The starting design is a 125-residue nanobody that sits against a largely helical surface of its target, a LAGLIDADG homing endonuclease domain-containing protein from candidate-phylum bacteria. All structures and binding effects described here are computed predictions, not experimental measurements.

Target sequence: MLSDNQSDADNQQERPSIENIPEDTGWYLSGFTDGEGSFNVSTINRNKDFKTGWKIALSFNISQRDTTVLNLFQKTLQCGTFRKRKDGVTYYEVRRIDDLQNTVIPFFERFILKSVSKRKQFEIFREILQIVAQKEHLTTNGLKKIFLLRQTIVVGRKRKYTLEQILSRSHIRNPQRLHA

Starting nanobody: QVQLVETGGGLVQAGGSLRLSCAASGRTFNEYYMAWFRQAPGTEREFVALIFLYITTYYADSVKGRFVISRDNDKNMAYLQMNSLKSEDTAIYYCGATRRYVVNLSDLRNGVAYWGQGTQVTVSS

In silico complex, binder last:
Amino acid sequence: MLSDNQSDADNQQERPSIENIPEDTGWYLSGFTDGEGSFNVSTINRNKDFKTGWKIALSFNISQRDTTVLNLFQKTLQCGTFRKRKDGVTYYEVRRIDDLQNTVIPFFERFILKSVSKRKQFEIFREILQIVAQKEHLTTNGLKKIFLLRQTIVVGRKRKYTLEQILSRSHIRNPQRLHA
Amino acid sequence: QVQLVETGGGLVQAGGSLRLSCAASGRTFNEYYMAWFRQAPGTEREFVALIFLYITTYYADSVKGRFVISRDNDKNMAYLQMNSLKSEDTAIYYCGATRRYVVNLSDLRNGVAYWGQGTQVTVSS
Repeated sequence: MLSDNQSDADNQQERPSIENIPEDTGWYLSGFTDGEGSFNVSTINRNKDFKTGWKIALSFNISQRDTTVLNLFQKTLQCGTFRKRKDGVTYYEVRRIDDLQNTVIPFFERFILKSVSKRKQFEIFREILQIVAQKEHLTTNGLKKIFLLRQTIVVGRKRKYTLEQILSRSHIRNPQRLHA
Repeated sequence: QVQLVETGGGLVQAGGSLRLSCAASGRTFNEYYMAWFRQAPGTEREFVALIFLYITTYYADSVKGRFVISRDNDKNMAYLQMNSLKSEDTAIYYCGATRRYVVNLSDLRNGVAYWGQGTQVTVSS
């Protein structure tokens, strides 16, 4: 780590120290996430440039009409953006891989989610984030892992496609088999 | 809070196979990533394989294609299937557990919270 000027500015400018977040704030935001938060993995079929043809988008988000808690998230995590819908709902979103890896994940490692379903959603999100951070999602094997993990999140849903049905095509000529 | 016990080590001829088991006690096994490390005499403990909570796995380059890590969350077990063994695979093999997200696998050893006692694997030529 360099240097006198860079280290101090980078710490204050770029990332909070998770250990310095007050416990009451951290547990409040974790509890709020148990009820209202979402760890989303979106798979988007793009054109068939390579064999994959899929784009993977990751986000941590919370939507509310009253932005008070959303502002507290952004102030506390020092990352993320707001998106307002025309019906008056605002989303706080963290989508940058660096912010997810280095702020969001460590935050919830300290302030652990208590809801069983939200913890599972978070842990699956963490595994997919690792695959994306290692650039493995640009390969067929990495995509297989991501689709399998994503199906594990869905509690109680009926099966639509087997993993083999999803992976059987080199080109997606039968789109009813594979739409995220 | 997690106790780990490795089994399945022993003496095997080169080209042979062994399956190591790591039994975990504790109610929170499903909250830990599981890893195997190994240590030959006079060396530092080195990474062998890692499995996340569900399916994601990583391997050291020296064992890719020969070793397979797996886990059974219902039985609180982690496994290392070692195939096509070579004399350089001779080492004490350690099971480790960590809850920490690992951006760089080189940092994994320092993030292991619980270690087993190790099991000896000896590959004779």

Numbering is sequential along each chain rather than by an antibody scheme. CDR2 lies across target residues Glu123, Glu127 and Gln130, CDR3 reaches from Gln101 to Gln134, and CDR1 meets Arg119 and Arg126. Each candidate is made from the running best, initially this design, and compared with it.

The first candidate, Y101K, replaces a CDR3 tyrosine that packs against target Gln101, Ile105, Arg126, Leu129 and Gln130 and hydrogen-bonds to Gln130 and, through its backbone, Glu109. Grafting it onto the running best is predicted to loosen the grip. No reliable pose emerges, perhaps because a flexible, charged lysine cannot fill this partly hydrophobic site as a ring does.

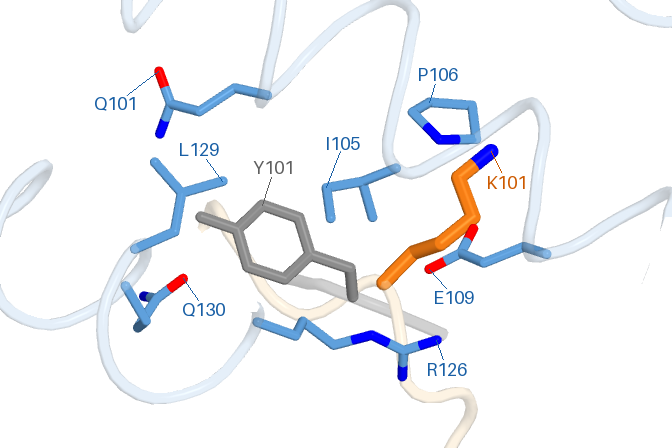
Y101K overlaid on the earlier pose, with the old side chain gray, the new one orange and target residues, including Ile105, Arg126 and Leu129, blue. In every panel, a dashed line is a polar contact in that particular model; the description keeps to bonds found in a majority of the models.

E31Q neutralizes a CDR1 glutamate that forms a salt bridge with target Arg119. Predicted binding remains comparable, and the substitution is not kept. The glutamine only grazes Arg119, suggesting that the charge pair contributes little.

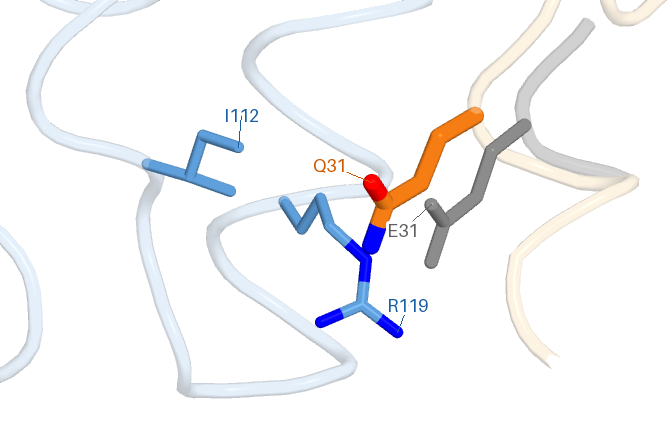
E31Q with target Ile112 and Arg119.

I55G removes a CDR2 side chain resting on target Lys145, Leu148 and Leu149. The computed binding outlook is positive, and this becomes the running best. Glycine makes only marginal contact with target Glu127, so the contacts do not explain the gain; relief of crowding or greater loop freedom may.

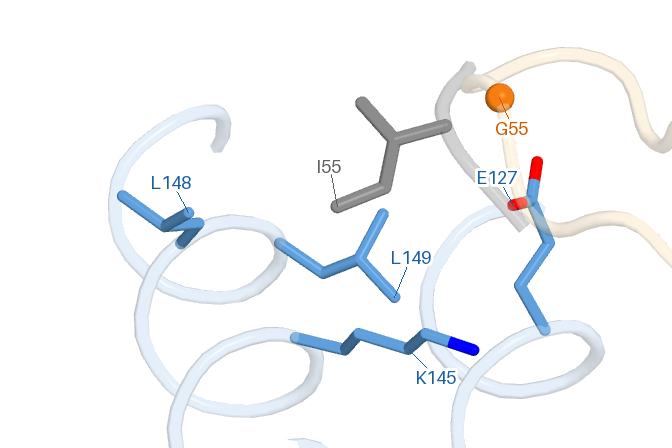
I55G with target Glu127, Lys145, Leu148 and Leu149.

Y101F removes the hydroxyl from binder Tyr101, whose side chain now hydrogen-bonds to target Gln101 and Gln130. The affinity prediction is flat, and tyrosine stays. Phenylalanine loses those bonds but keeps the packing and the backbone bond to Glu109, which apparently suffice in this background.

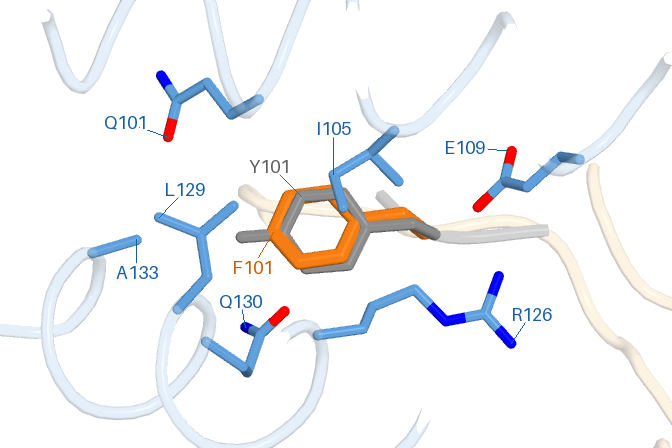
Y101F with target Gln101, Ile105, Leu129 and Gln130.

L105I alters a CDR3 leucine that just brushes target Gln130. Introducing it leaves the modelled grip essentially unchanged, and it is set aside. Isoleucine is equally peripheral, so its different branching probably matters little.

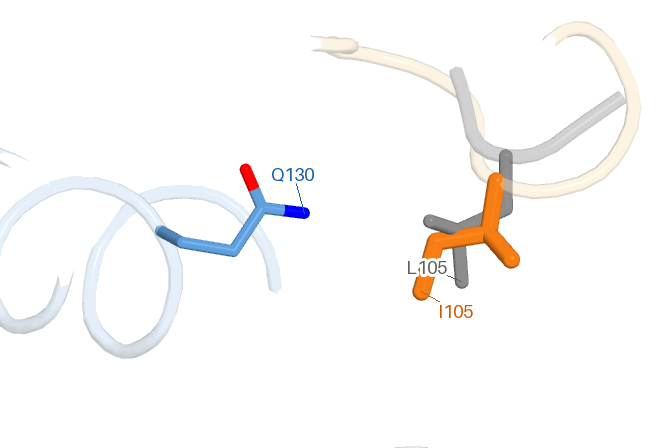
L105I with target Gln130.

T56Q lengthens a CDR2 threonine that packs against target Glu127 and Ile131 and hydrogen-bonds to Glu127 through both backbone and side chain. Predicted binding deteriorates, so threonine is retained. Glutamine keeps only the Ile131 contact. A short hydroxyl side chain seems to suit the carboxylate's position better than a longer amide.

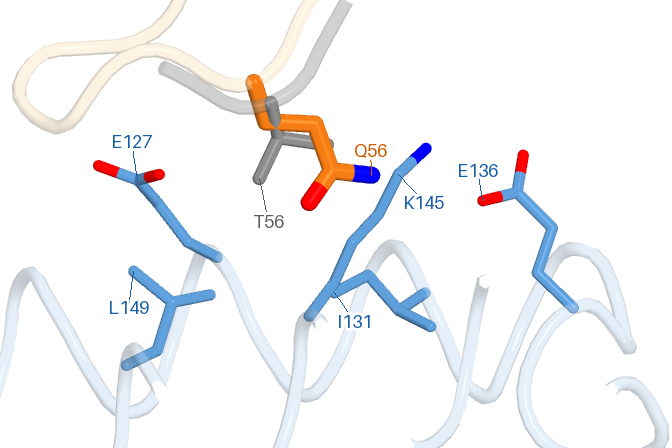
T56Q with target Glu127 and Ile131.

Y58F changes a CDR2 tyrosine lying against target Gln130, Gln134 and Glu136. The binding outlook is predicted to be favorable, and the substitution is carried forward. Phenylalanine keeps these contacts and adds Ile131, although binder Tyr101 loses its hydrogen bond to Gln130. The less polar ring plausibly settles closer to the hydrophobic isoleucine.

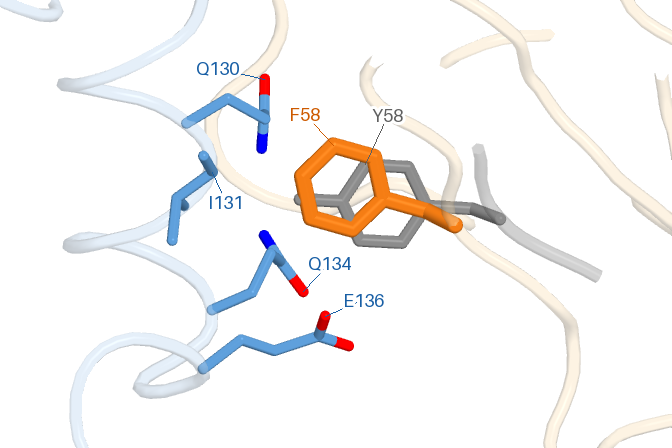
Y58F with target Gln130, Ile131, Gln134 and Glu136.

Y101F is then tested alongside Phe58, where binder Tyr101 retains its packing and its bonds to target Gln101 and Glu109. Predicted affinity is sharply down, and the candidate is discarded. The nanobody adopts a different pose, with Phe101 against target Leu148 and Leu149 and backbone-bonded to Lys145. Since the same substitution was neutral earlier, the hydroxyl's value seems to depend on the rest of the binder.

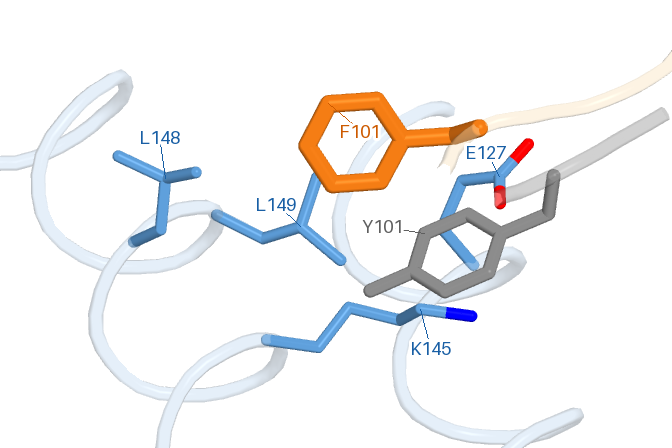
Y101F, with the old binder overlaid on the new pose, beside target Lys145, Leu148 and Leu149.

Y54V and Y101S together remove two rings. Binder Tyr54, in CDR2, packs against target Lys120, Glu123, Ile124 and Glu127, while Tyr101 occupies its site by Ile105 and Leu129. The pair weakens the predicted grip and is dropped. Valine keeps Ile124 and Glu127, including a backbone bond to the latter, and gains Leu149, but loses Lys120 and Glu123. Serine bonds only to Glu109. Reduced packing is a likely cause, though neither substitution is isolated.

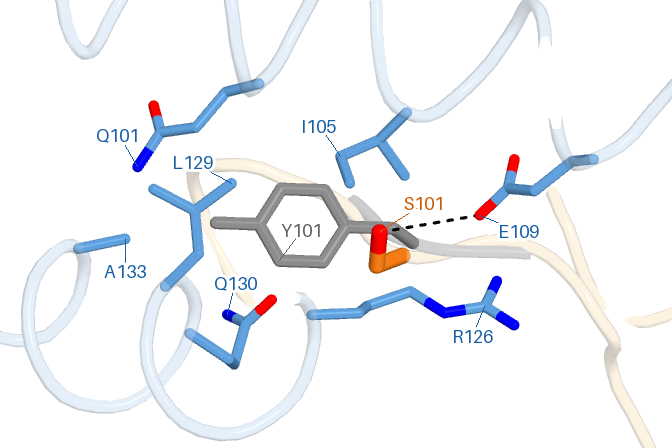
Y101S with target Ile105, Glu109, Arg126 and Leu129.

F52Y adds a hydroxyl to a CDR2 ring that rests on target Glu127 and Gln130. Modelled binding improves, giving a new running best. Tyrosine preserves the packing and adds a hydrogen bond to Gln130, whose amide is a natural partner for a hydroxyl and probably accounts for the gain.

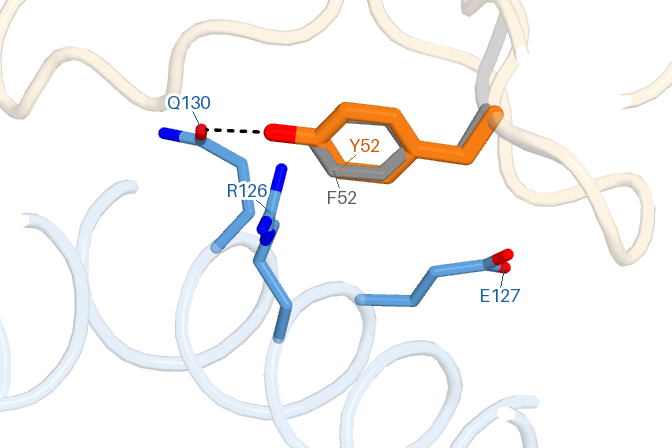
F52Y with target Arg126, Glu127 and Gln130.

The next candidate combines Y33P and Y101F. Binder Tyr33, in CDR1, hydrogen-bonds to target Glu123 and Arg126 and packs against the latter; Tyr101 is still bonded to Gln101 and Glu109. The computed outlook is strongly negative, and both tyrosines stay. No dependable pose is found. Proline removes a ring and constrains the backbone, but Y101F alone has already proved disruptive once, so the cause cannot be assigned.

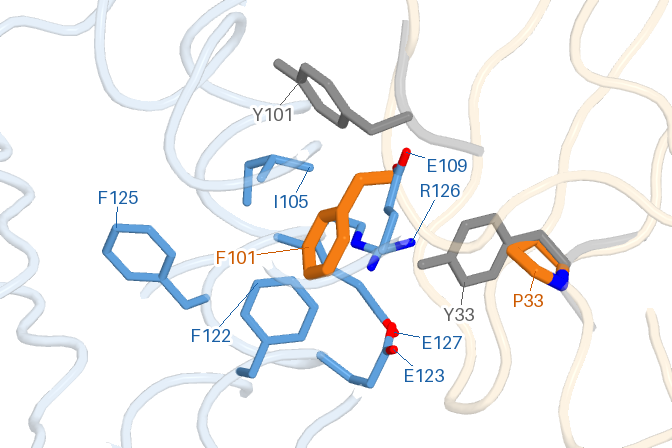
Y33P and Y101F overlaid on the earlier pose, with target Ile105, Glu109, Glu123 and Arg126.

V103S replaces a CDR3 valine that touches target Gln101 and bonds through its backbone to Gln134. Predicted affinity holds level, and valine is kept. Serine instead makes a backbone bond to Gln130, suggesting that this position can trade contacts at little cost.

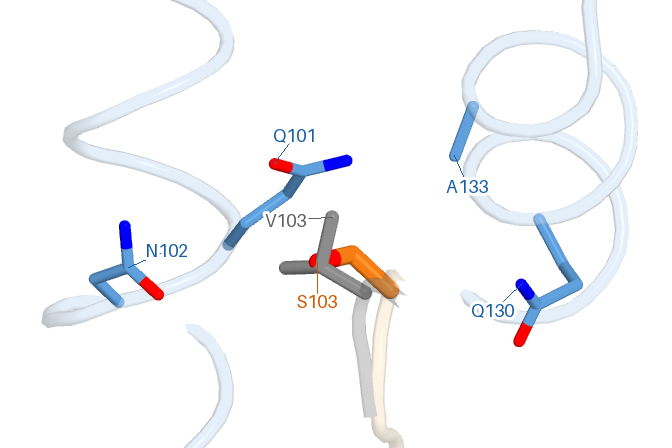
V103S with target Gln101 and Gln130.

Y33W enlarges the binder ring beside target Glu123 and Arg126, while R99K changes a CDR3 arginine whose backbone bonds to Arg126. Together they tighten the predicted grip, and both are carried forward. Tryptophan packs against both target residues and hydrogen-bonds only to Glu123; lysine preserves the backbone bond. Binder Leu53 gains a backbone bond to Glu123, whereas binder Arg100 loses a salt bridge with target Glu109. The broader indole may help, but neither substitution can be credited alone.

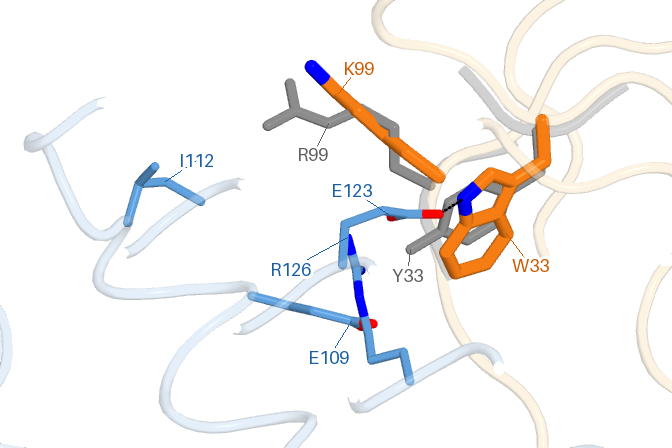
Y33W and R99K with target Glu109, Glu123 and Arg126.

Y54F is paired with L105A. Binder Tyr54 spans target Lys120, Glu123, Ile124 and Glu127, with backbone bonds to Glu127 and Lys145, while Leu105 skims Gln130 and Gln134. Predicted binding deteriorates greatly, and the pair is rejected. No trustworthy pose results. The earlier contacts offer no clear explanation, as the hydroxyl made no evident bond to the target and the leucine scarcely reached it.

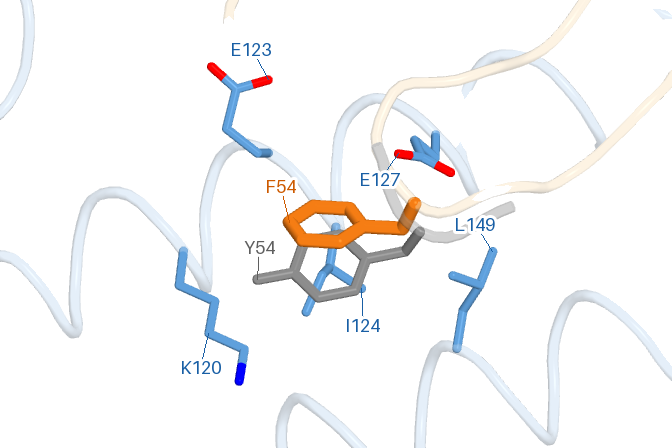
Y54F with target Lys120, Glu123, Ile124 and Glu127.

Y52F restores the original residue where binder Tyr52 packs against target Glu127 and Gln130 and bonds to Gln130. The modelled outlook is markedly unfavorable, so tyrosine remains. The pose shifts, Phe52 has no consistent target contact, and binder Trp33 and Leu53 lose their bonds to Glu123. Earlier designs accommodated phenylalanine, so the hydroxyl may matter more alongside Trp33 and Lys99.

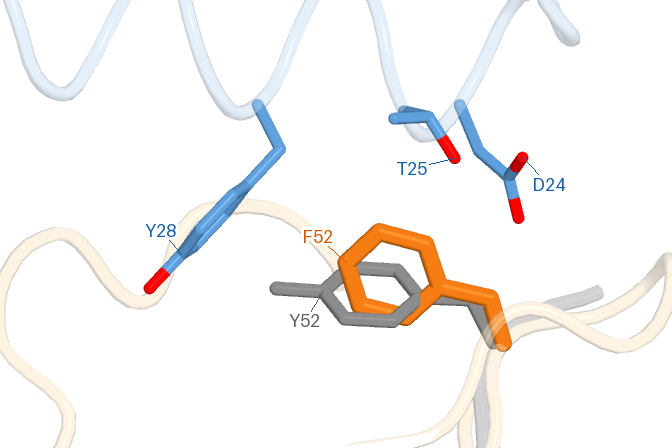
Y52F, with the old binder overlaid on the new pose, beside target Asp24, Thr25 and Tyr28.

The best design overall carries Y33W, F52Y, I55G, Y58F and R99K. It is predicted to bind far better than the start, with a confidently modelled interface.

Final nanobody: QVQLVETGGGLVQAGGSLRLSCAASGRTFNEYWMAWFRQAPGTEREFVALIYLYGTTFYADSVKGRFVISRDNDKNMAYLQMNSLKSEDTAIYYCGATKRYVVNLSDLRNGVAYWGQGTQVTVSS

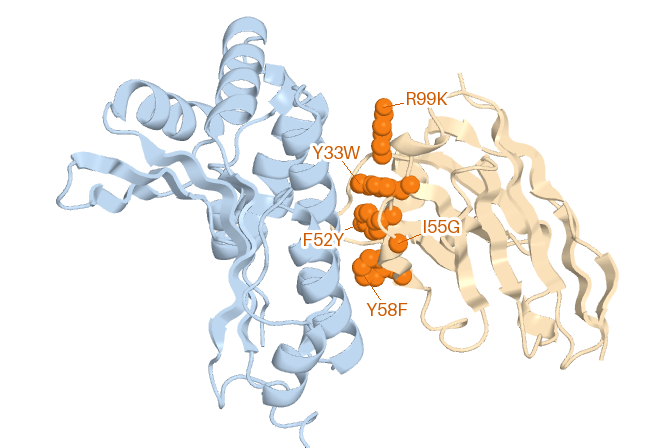
The final complex, with the target pale blue, the binder pale orange and side chains differing from the start as orange spheres.

For this target, the predictions favor aromatic side chains along the helical surface from Glu123 to Gln134, anchored by hydrogen bonds. Binder Tyr101 covers target Ile105 and Leu129 and bonds to Gln101 and Gln130; Tyr52 also bonds to Gln130, and Phe58 reaches Ile131. Target Glu127 is held by the short hydroxyl side chain of binder Thr56 and by the backbone of Leu53, Tyr54 and Thr56. Glycine is preferred to isoleucine at binder position 55, and Trp33 with Lys99 is favored as a pair beside target Glu123 and Arg126. Binder positions 31, 103 and 105 tolerate the single substitutions tested. The predictions argue against lysine at 101, glutamine at 56 and removal of the hydroxyl at 52 or, in later backgrounds, 101. Replacing Tyr54 or placing proline at 33 also warrants caution, although these were tested only in combinations.